The target is a bacterial CHAD domain-containing protein, or possibly one domain of it. The site is a mostly helical surface that mixes charged and hydrophobic side chains, and the binder is a nanobody of 118 residues.

Target sequence: MTQSKVAGLLESLTRLIPGISGYQAKEKRRSADKAVREKAAGAVIRCRGRISRLITEMSRNGDLASLKSIGALERVAIRLERLEDELRHAAYGYTGFFDEAGVGQDELALLYEFDIELLSESEKLEGLVPDQQAGTTEGWLQSLSDTVGVVQRSFEDRKRVVERKDPG

Starting nanobody: EVQLVESGGGLVQPGGSLRLSCTASGMIFSYSFMGWYRQAPGNQRELAATISNHGFTNYADSVKGRFTISRDKNTVYLQMNSLKPEDTAVYYCHLPTISDDYGLQSYWGQGTQVTVSS

The predicted pose of the binder on its target:
């Protein structure tokens, strides 16, 4: 039995999405891609839910510090809403990837690495939002904003692997 | 052309440490991951560790807790602690790049031997 150099990466991805087929079989690529995007979108949705509940509680308090913090939280919520939409409705340019008979081992490895990063970082989002307001929002909100940025950049870079140039 | 220069391999006793480094030079375009693969005699080349340009790290199960990957611009480091005989392999630096003109191009170092033996 010959092991592919991507086998360890696929194992890591399978821990994040049990039962995922991967991308080697052409007919499975669309479903694997969708599974990754939907899993990431689910994590984003959970984070948005936590932020919405926190904003509601801060609005009831009505003090000046809470009101100033709500604006920053609303901006992050808007970024999360946009990110969720992009993940669910992926706007690929050229996407011959899904129909090509062969995909190189380096392309597979890179795509799996992006999948692992995208899913792992998106799963962190929910845990960065506290259950209730605690002191200043600066520290945890910065961490949340940074992680949203990583998820956004990871997905954009991942799209470039999927959108590779048509072979001549 | 991109060139990868590796260093830091050698012979070490079990329990010892080594630090590998790899510097990418030449026309370096946008890239997302850089890392180390290893190949023991009779085996296929396999992942040891990778680091993304955002700082996300991924490790093979066999090296977790013992190896630490880090990067500084175009140089990646692999700190290998608590080395075992099973870590004996040629370690290859890997840099996949994506460009609009040439698509995905993957660069590999020439490899550096790590030998863990009494």
């Amino acid at each position: 039995m010959t092991q592919s150099k991507v086998a360890g990466l696929l194992e890591s991805l399978t821990r994040l999405i049990p039962g995922i087929s991967g991308y080697q079989a052409k007919e499975k690529r669309r479903s694997a891609d969708k599974a990754v995007r939907e899993k990431a979108a689910g994590a984003v949705i959970r984070c948005r839910g936590r932020i919405s509940r926190l904003i509601t509680e801060m609005s009831r308090n009505g003090d000046l510090a809470s009101l100033k913090s709500i604006g920053a939280l609303e901006r992050v919520a808007i970024r999360l809403e946009r990110l969720e939409d992009e993940l669910r409705h992926a706007a690929y340019g050229y996407t011959g990837f899904f129909d090509e008979a062969g995909v190189g081992q380096d392309e597979l490895a890179l795509l799996y690495e992006f999948d692992i990063e995208l899913l792992s970082e998106s799963e962190k989002l929910e845990g960065l939002v506290p259950d209730q307001q605690a002191g200043t929002t600066e520290g945890w909100l910065q961490s949340l904003s940074d992680t949203v940025g990583v998820v956004q950049r990871s997905f954009e870079d991942r799209k470039r692997v999927v959108e590779r140039k048509d072979p001549g | 052309e991109v060139q990868l220069v590796e260093s830091g391999g050698g012979l070490v006793q079990p329990g010892g440490s080594l630090r590998l480094s790899c510097t990418a030079s030449g026309m370096i375009f946008s890239y997302s991951f850089m890392g180390w693969y290893r190949q023991a005699p009779g085996n296929q080349r396999e992942l040891a560790a990778t680091i993304s340009n955002h700082g996300f790290t991924n490790y093979a199960d066999s090296v977790k807790g013992r190896f630490t990957i880090s990067r500084d611009k175009n140089t990646v480091y692999l700190q290998m602690n608590s080395l075992k005989p099973e870590d004996t392999a040629v370690y290859y630096c890997h840099l996949p790049t994506i460009s609009d003109d040439y698509g995905l191009q993957s660069y590999w170092g020439q490899g550096t031997q790590v030998t863990v033996s009494s």

Residues are numbered sequentially along each chain, with no antibody scheme. Every structure and outcome here comes from computer prediction, and none was measured.

## Variant 1: S30I and S52G

The binder's S30, in CDR1, had no stable contact, while S52, in CDR2, hydrogen-bonded to the target's E117. The thing to know about this pair is that it weakened the predicted interaction.

I30 only grazed the target's R160, and G52 made no lasting contact. Losing the serine hydroxyl probably hurt, though neither replacement was tested alone.

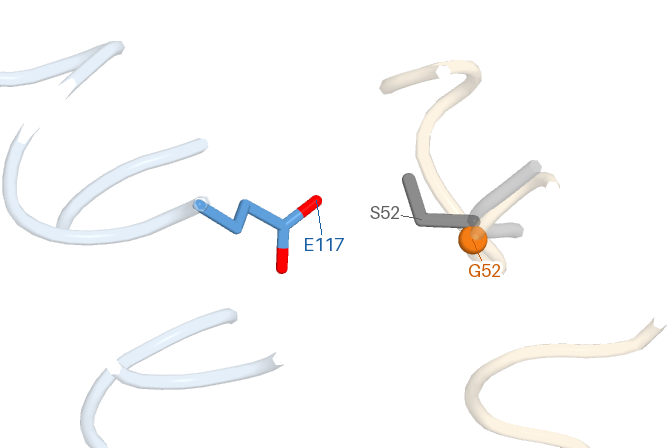
S52G beside the target's E117, with the old side chain gray, the new one orange and target residues blue. These views use one predicted model apiece and draw its polar contacts as dashes; only those that persist from model to model count as bonds in the text.

## Variant 2: F33M and S52H

F33, in CDR1, lay against the target's L110, E113, F114 and E117, and S52 bonded to that same E117. Benchmarked against the starting design, this variant ranked far lower for predicted binding.

No reliable pose emerged. Either losing the ring or crowding the serine's spot could have been responsible.

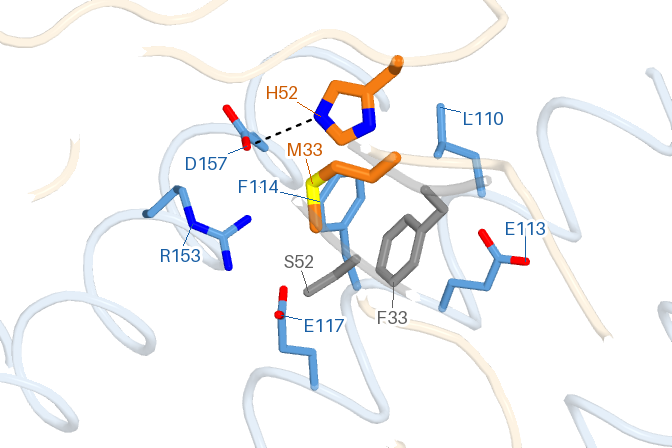
F33M and S52H, with target residues including L110, F114 and E117.

## Variant 3: F33M

Here only the phenylalanine resting on the target's L110 and F114 was replaced. I'd call F33M a heavy loser for predicted binding.

The pose was again uncertain, so this replacement was damaging by itself. Methionine is hydrophobic but flexible, and this patch seems to prefer a broad, rigid ring.

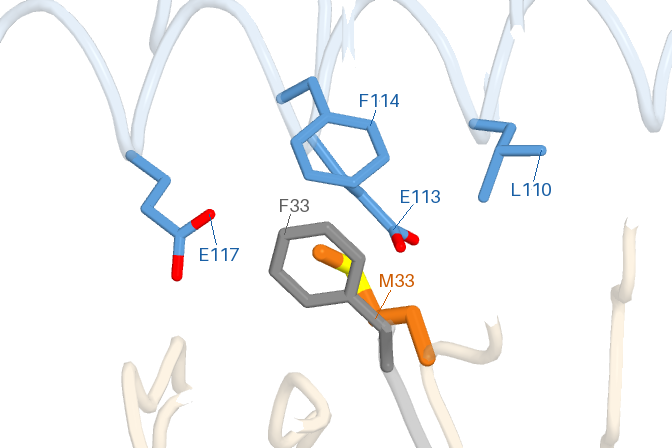
F33M with the target's L110, E113, F114 and E117.

## Variant 4: P96R, L104I and S106E

In CDR3, P96 touched the target's L110, and L104 sat against its D106 and E107. The binder's S106 hydrogen-bonded to the target's D106. The variant was predicted to bind far worse.

It could not be placed with confidence. A long arginine may have been hard to fit, and glutamate may have repelled D106, but the effects could not be separated.

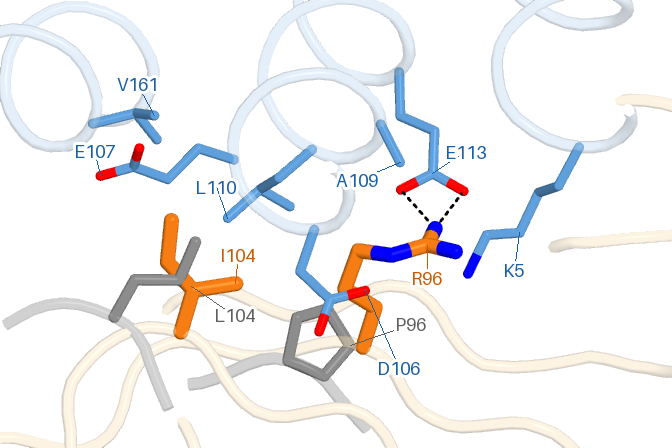
L104I and P96R, with target residues including D106, E107 and L110.

## Variant 5: H94D

H94, at the base of CDR3, only brushed the target's D106. The thing to know about H94D is that, in this design, it greatly weakened the modelled interaction.

There was no trustworthy pose, and so slight a contact does not explain the drop. An extra acid near D106 may have been unwelcome with these neighbors.

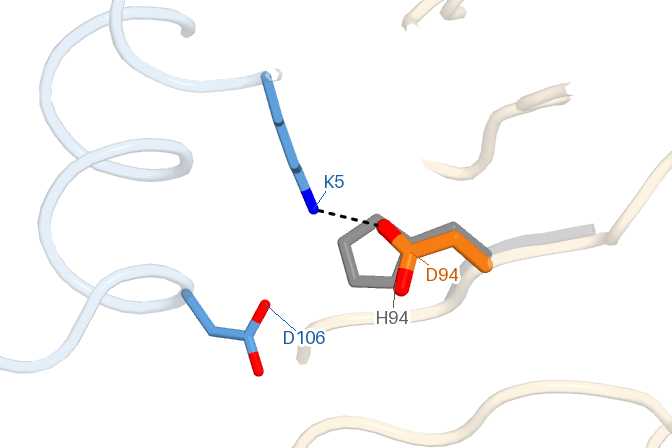
H94D with the target's K5 and D106.

## Variant 6: H54N

H54, in CDR2, rested on the target's V150 and R153. Set against the starting design, H54N ranked higher for predicted binding and became the best design so far.

N54 kept the V150 contact and hydrogen-bonded to both E117 and R153. An amide can donate and accept hydrogen bonds, which probably suits a spot between an acid and a base.

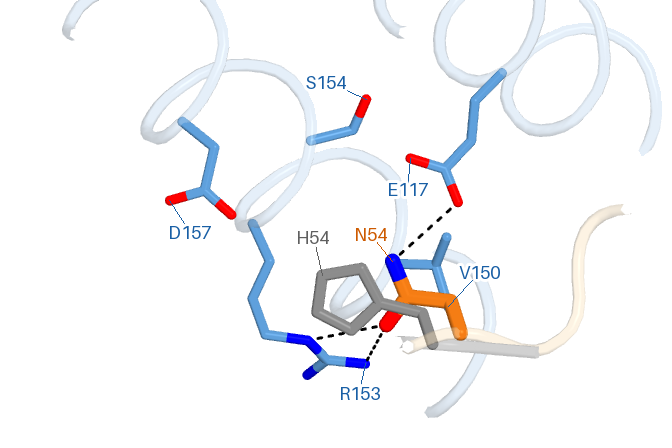
H54N, with target residues including E117, V150 and R153.

## Variant 7: S32F, S52N and S99W

The binder's S32 touched the target's F114 and hydrogen-bonded to D157, S52 bonded to E117, and S99 skimmed R160. I'd call this trio a major loser for predicted binding.

No convincing pose was found. All three side chains grew, so crowding and lost hydroxyl bonds are both plausible causes.

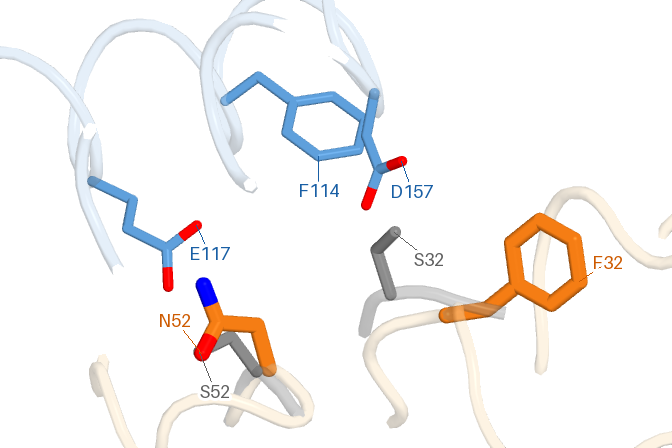
S32F and S52N laid onto the earlier design's pose, with the target's F114, E117 and D157.

## Variant 8: S32G, P96A and S106E

These replacements changed the binder's contacts with the target's F114 and D157 (S32), L110 (P96) and D106 (S106). The variant was expected to bind worse.

The pose shifted, and G32 and A96 hardly reached F114 and L110. The binder's E106 formed a salt bridge with the target's K5 but sat close to the negative D106. Thinner packing and repulsion probably outweighed the new bridge.

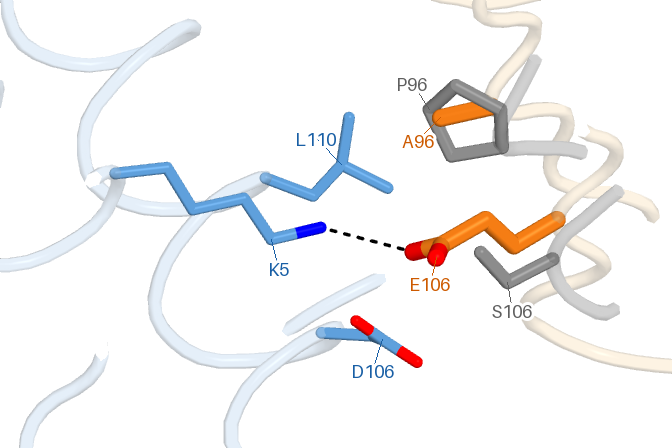
S106E and P96A with the target's K5, D106 and L110.

## Variant 9: P96H, Y102T and L104I

P96 lay on the target's L110, Y102 just reached P167, and L104 met D106 and E107. The thing to know about this combination is that it strengthened the predicted interaction. All three joined N54 in the best design so far.

H96 packed against the target's D106, A109 and L110 and hydrogen-bonded to E113 and the D106 backbone. I104 added contacts with L110 and V161, while T102 had no stable partner. Fuller coverage of this helix probably helped, though the credit belongs to the set.

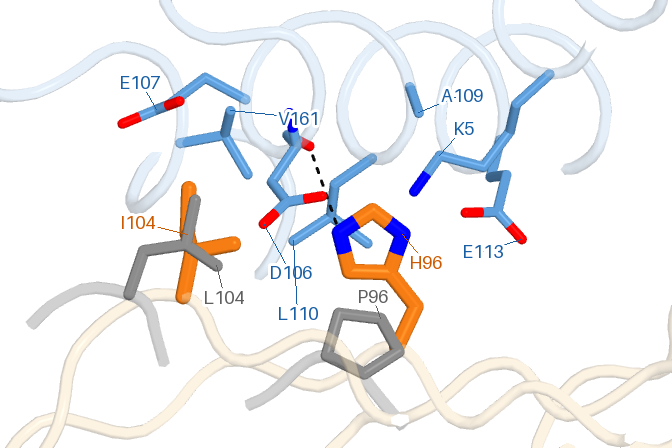
L104I and P96H, with target residues including D106, L110, E113 and V161.

## Variant 10: H94D and S106H

The binder's H94 now grazed the target's K5, and S106 still bonded to the target's D106. Benchmarked against the best design so far, the pair ranked higher for predicted binding, and both were carried forward.

D94 formed a salt bridge with K5, despite lying near the negative E113. H106 packed against T2, K5 and D106, hydrogen-bonding to the last two, and H96 also bonded to K5. H94D had been costly alone in the starting design, so its value seems to depend on its neighbors, perhaps these two histidines.

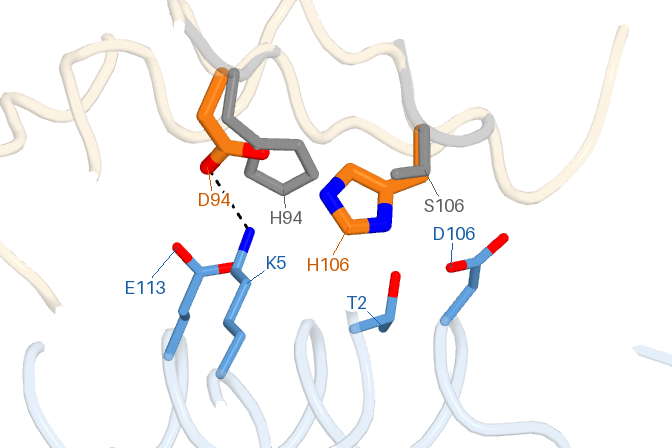
S106H and H94D with the target's T2, K5, D106 and E113.

## Variant 11: F56Q and H96K

F56, in CDR2, covered the target's I116, E117, S120 and E121, while H96 bonded to K5, E113 and the D106 backbone. I'd call this pair a loser for predicted binding.

Q56 gained a hydrogen bond to the target's K124 but lost I116 and E121. K96 made a salt bridge with E113 but gave up the other two bonds, and D94's bridge to K5 disappeared. The new polar contacts apparently could not replace what the rings had supplied.

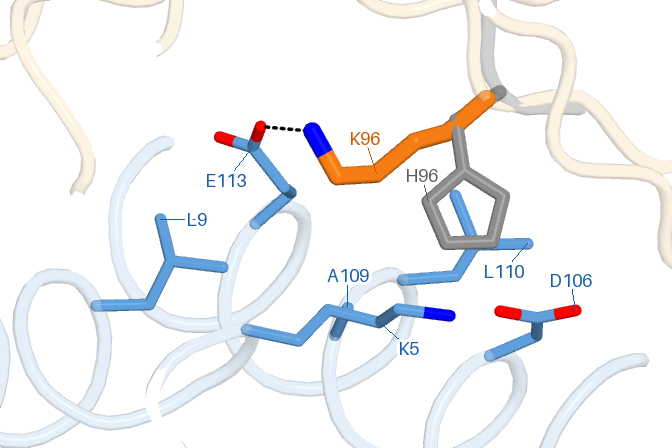
H96K, with target residues including K5, D106 and E113.

## Variant 12: N53Q, N54R and D94G

The binder's N53 had no steady partner, N54 linked the target's E117 and R153, and D94 paired with K5. The variant was modelled as binding far worse.

The pose moved. R54 formed salt bridges with E117 and D157 but approached the positive R153, while Q53 and G94 held nothing. H106 also lost its bond to K5. Repulsion at one end and a loosened grip at the other may both have contributed.

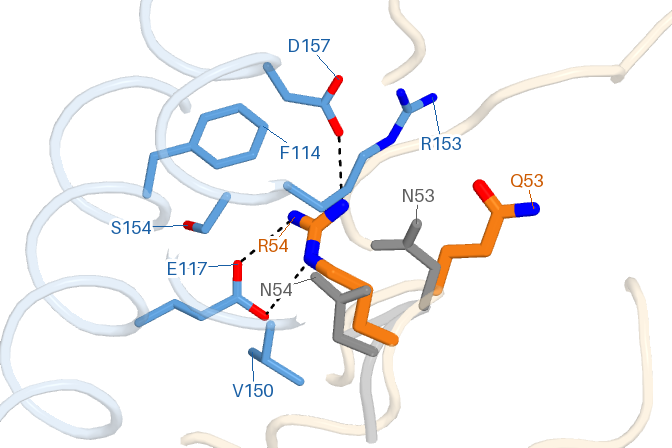
N54R and N53Q, with target residues including E117, R153 and D157.

## Variant 13: F33R

F33 still spanned the target's L110, E113, F114 and E117. The thing to know about F33R is that it weakened the computed interaction.

R33 made salt bridges with both glutamates but left L110 and F114. As with methionine, the likely lesson is that the ring's fit matters, here more than matching the nearby charges.

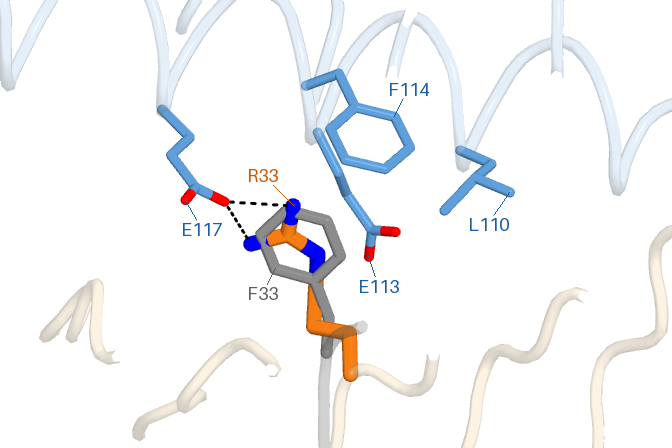
F33R with the target's L110, E113, F114 and E117.

## Variant 14: I104L

The binder's I104 sat against the target's D106, E107 and L110, and this replacement restored the original leucine. Compared with the best design so far, it ranked lower for predicted binding.

L104 touched the same three residues, so its own contacts do not explain the result. H96 lost its bond to E113, hinting that isoleucine's branching helps position the loop.

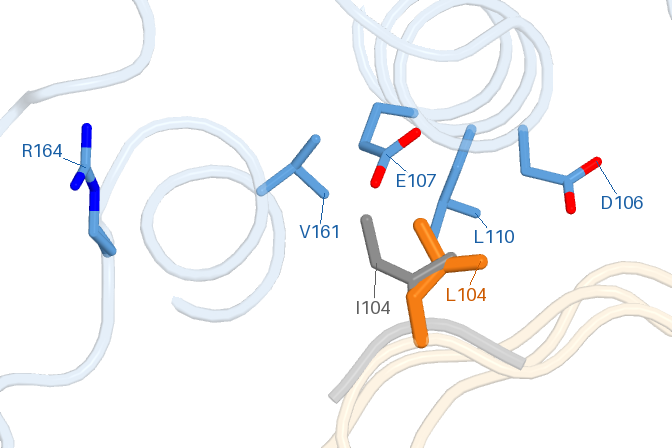
I104L, with target residues including D106, E107 and L110.

## Variant 15: F56L and H96E

F56 covered the target's I116 and its neighbors, and H96 bonded to K5, D106 and E113. I'd call this pair a severe loser for predicted binding.

No dependable pose remained. Glutamate between the acidic D106 and E113 is a likely culprit, though losing the F56 ring may also have mattered.

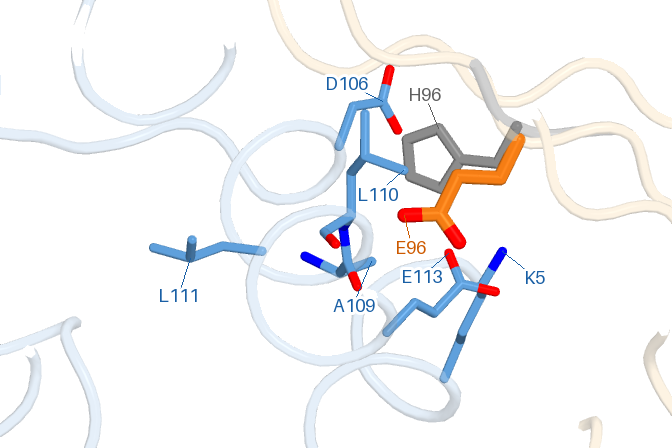
H96E laid onto the earlier design's pose, with target residues including K5, D106 and E113.

## Variant 16: F33L, D94E and I98N

F33 lay on the target's L110 and F114, D94 paired with K5, and I98, in CDR3, contacted L110, F114, R160 and V161. The variant was predicted to bind far worse.

Its placement was uncertain. It removed a ring, lengthened an acid and put an amide on a hydrophobic patch, any of which could have hurt.

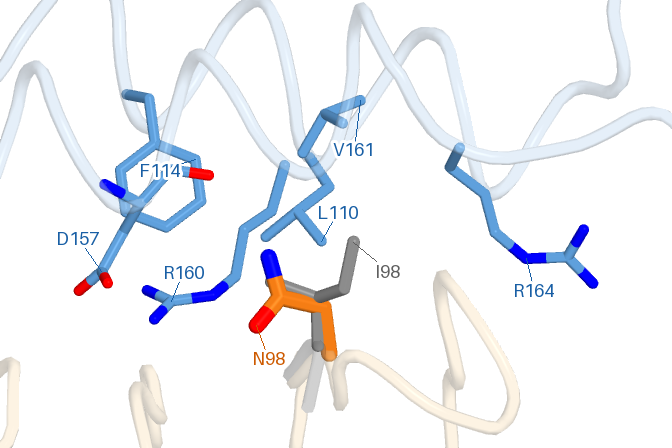
I98N laid onto the earlier design's pose, with target residues including L110, F114 and V161.

## What this target wants

The best design overall was variant 10, carrying H54N, H94D, P96H, Y102T, L104I and S106H. It had a confidently modelled interface and ranked far above the start for predicted binding.

Final nanobody: EVQLVESGGGLVQPGGSLRLSCTASGMIFSYSFMGWYRQAPGNQRELAATISNNGFTNYADSVKGRFTISRDKNTVYLQMNSLKPEDTAVYYCDLHTISDDTGIQHYWGQGTQVTVSS

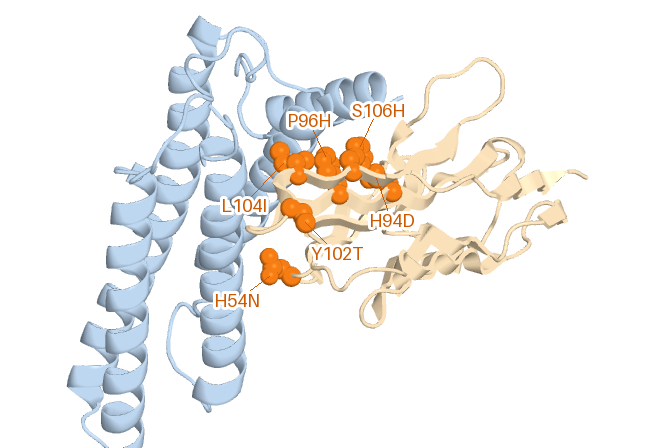
The final complex, with the target pale blue, the binder pale orange and side chains that differ from the start as orange spheres.

The predictions favor hydrophobic cover over the target's L110 and F114, supplied by the binder's F33 and I98, with I104 alongside. Around the target's E117, they favor a small hydroxyl at binder position 52, an amide at 54 that also reaches R153, and an aromatic ring at 56. Near the target's K5, D106 and E113, they favor histidines at 96 and 106, with aspartate at 94 in that setting. The evidence is most direct for F33, N54 and I104, each tested by single replacements.

The predictions argue against giving up the ring at 33, enlarging the CDR serines at 32 and 52 together, or placing charged side chains at 54, 96 or 106, although those last replacements always came with others. A new salt bridge was no guarantee of better predicted binding when it cost packing or brought like charges together.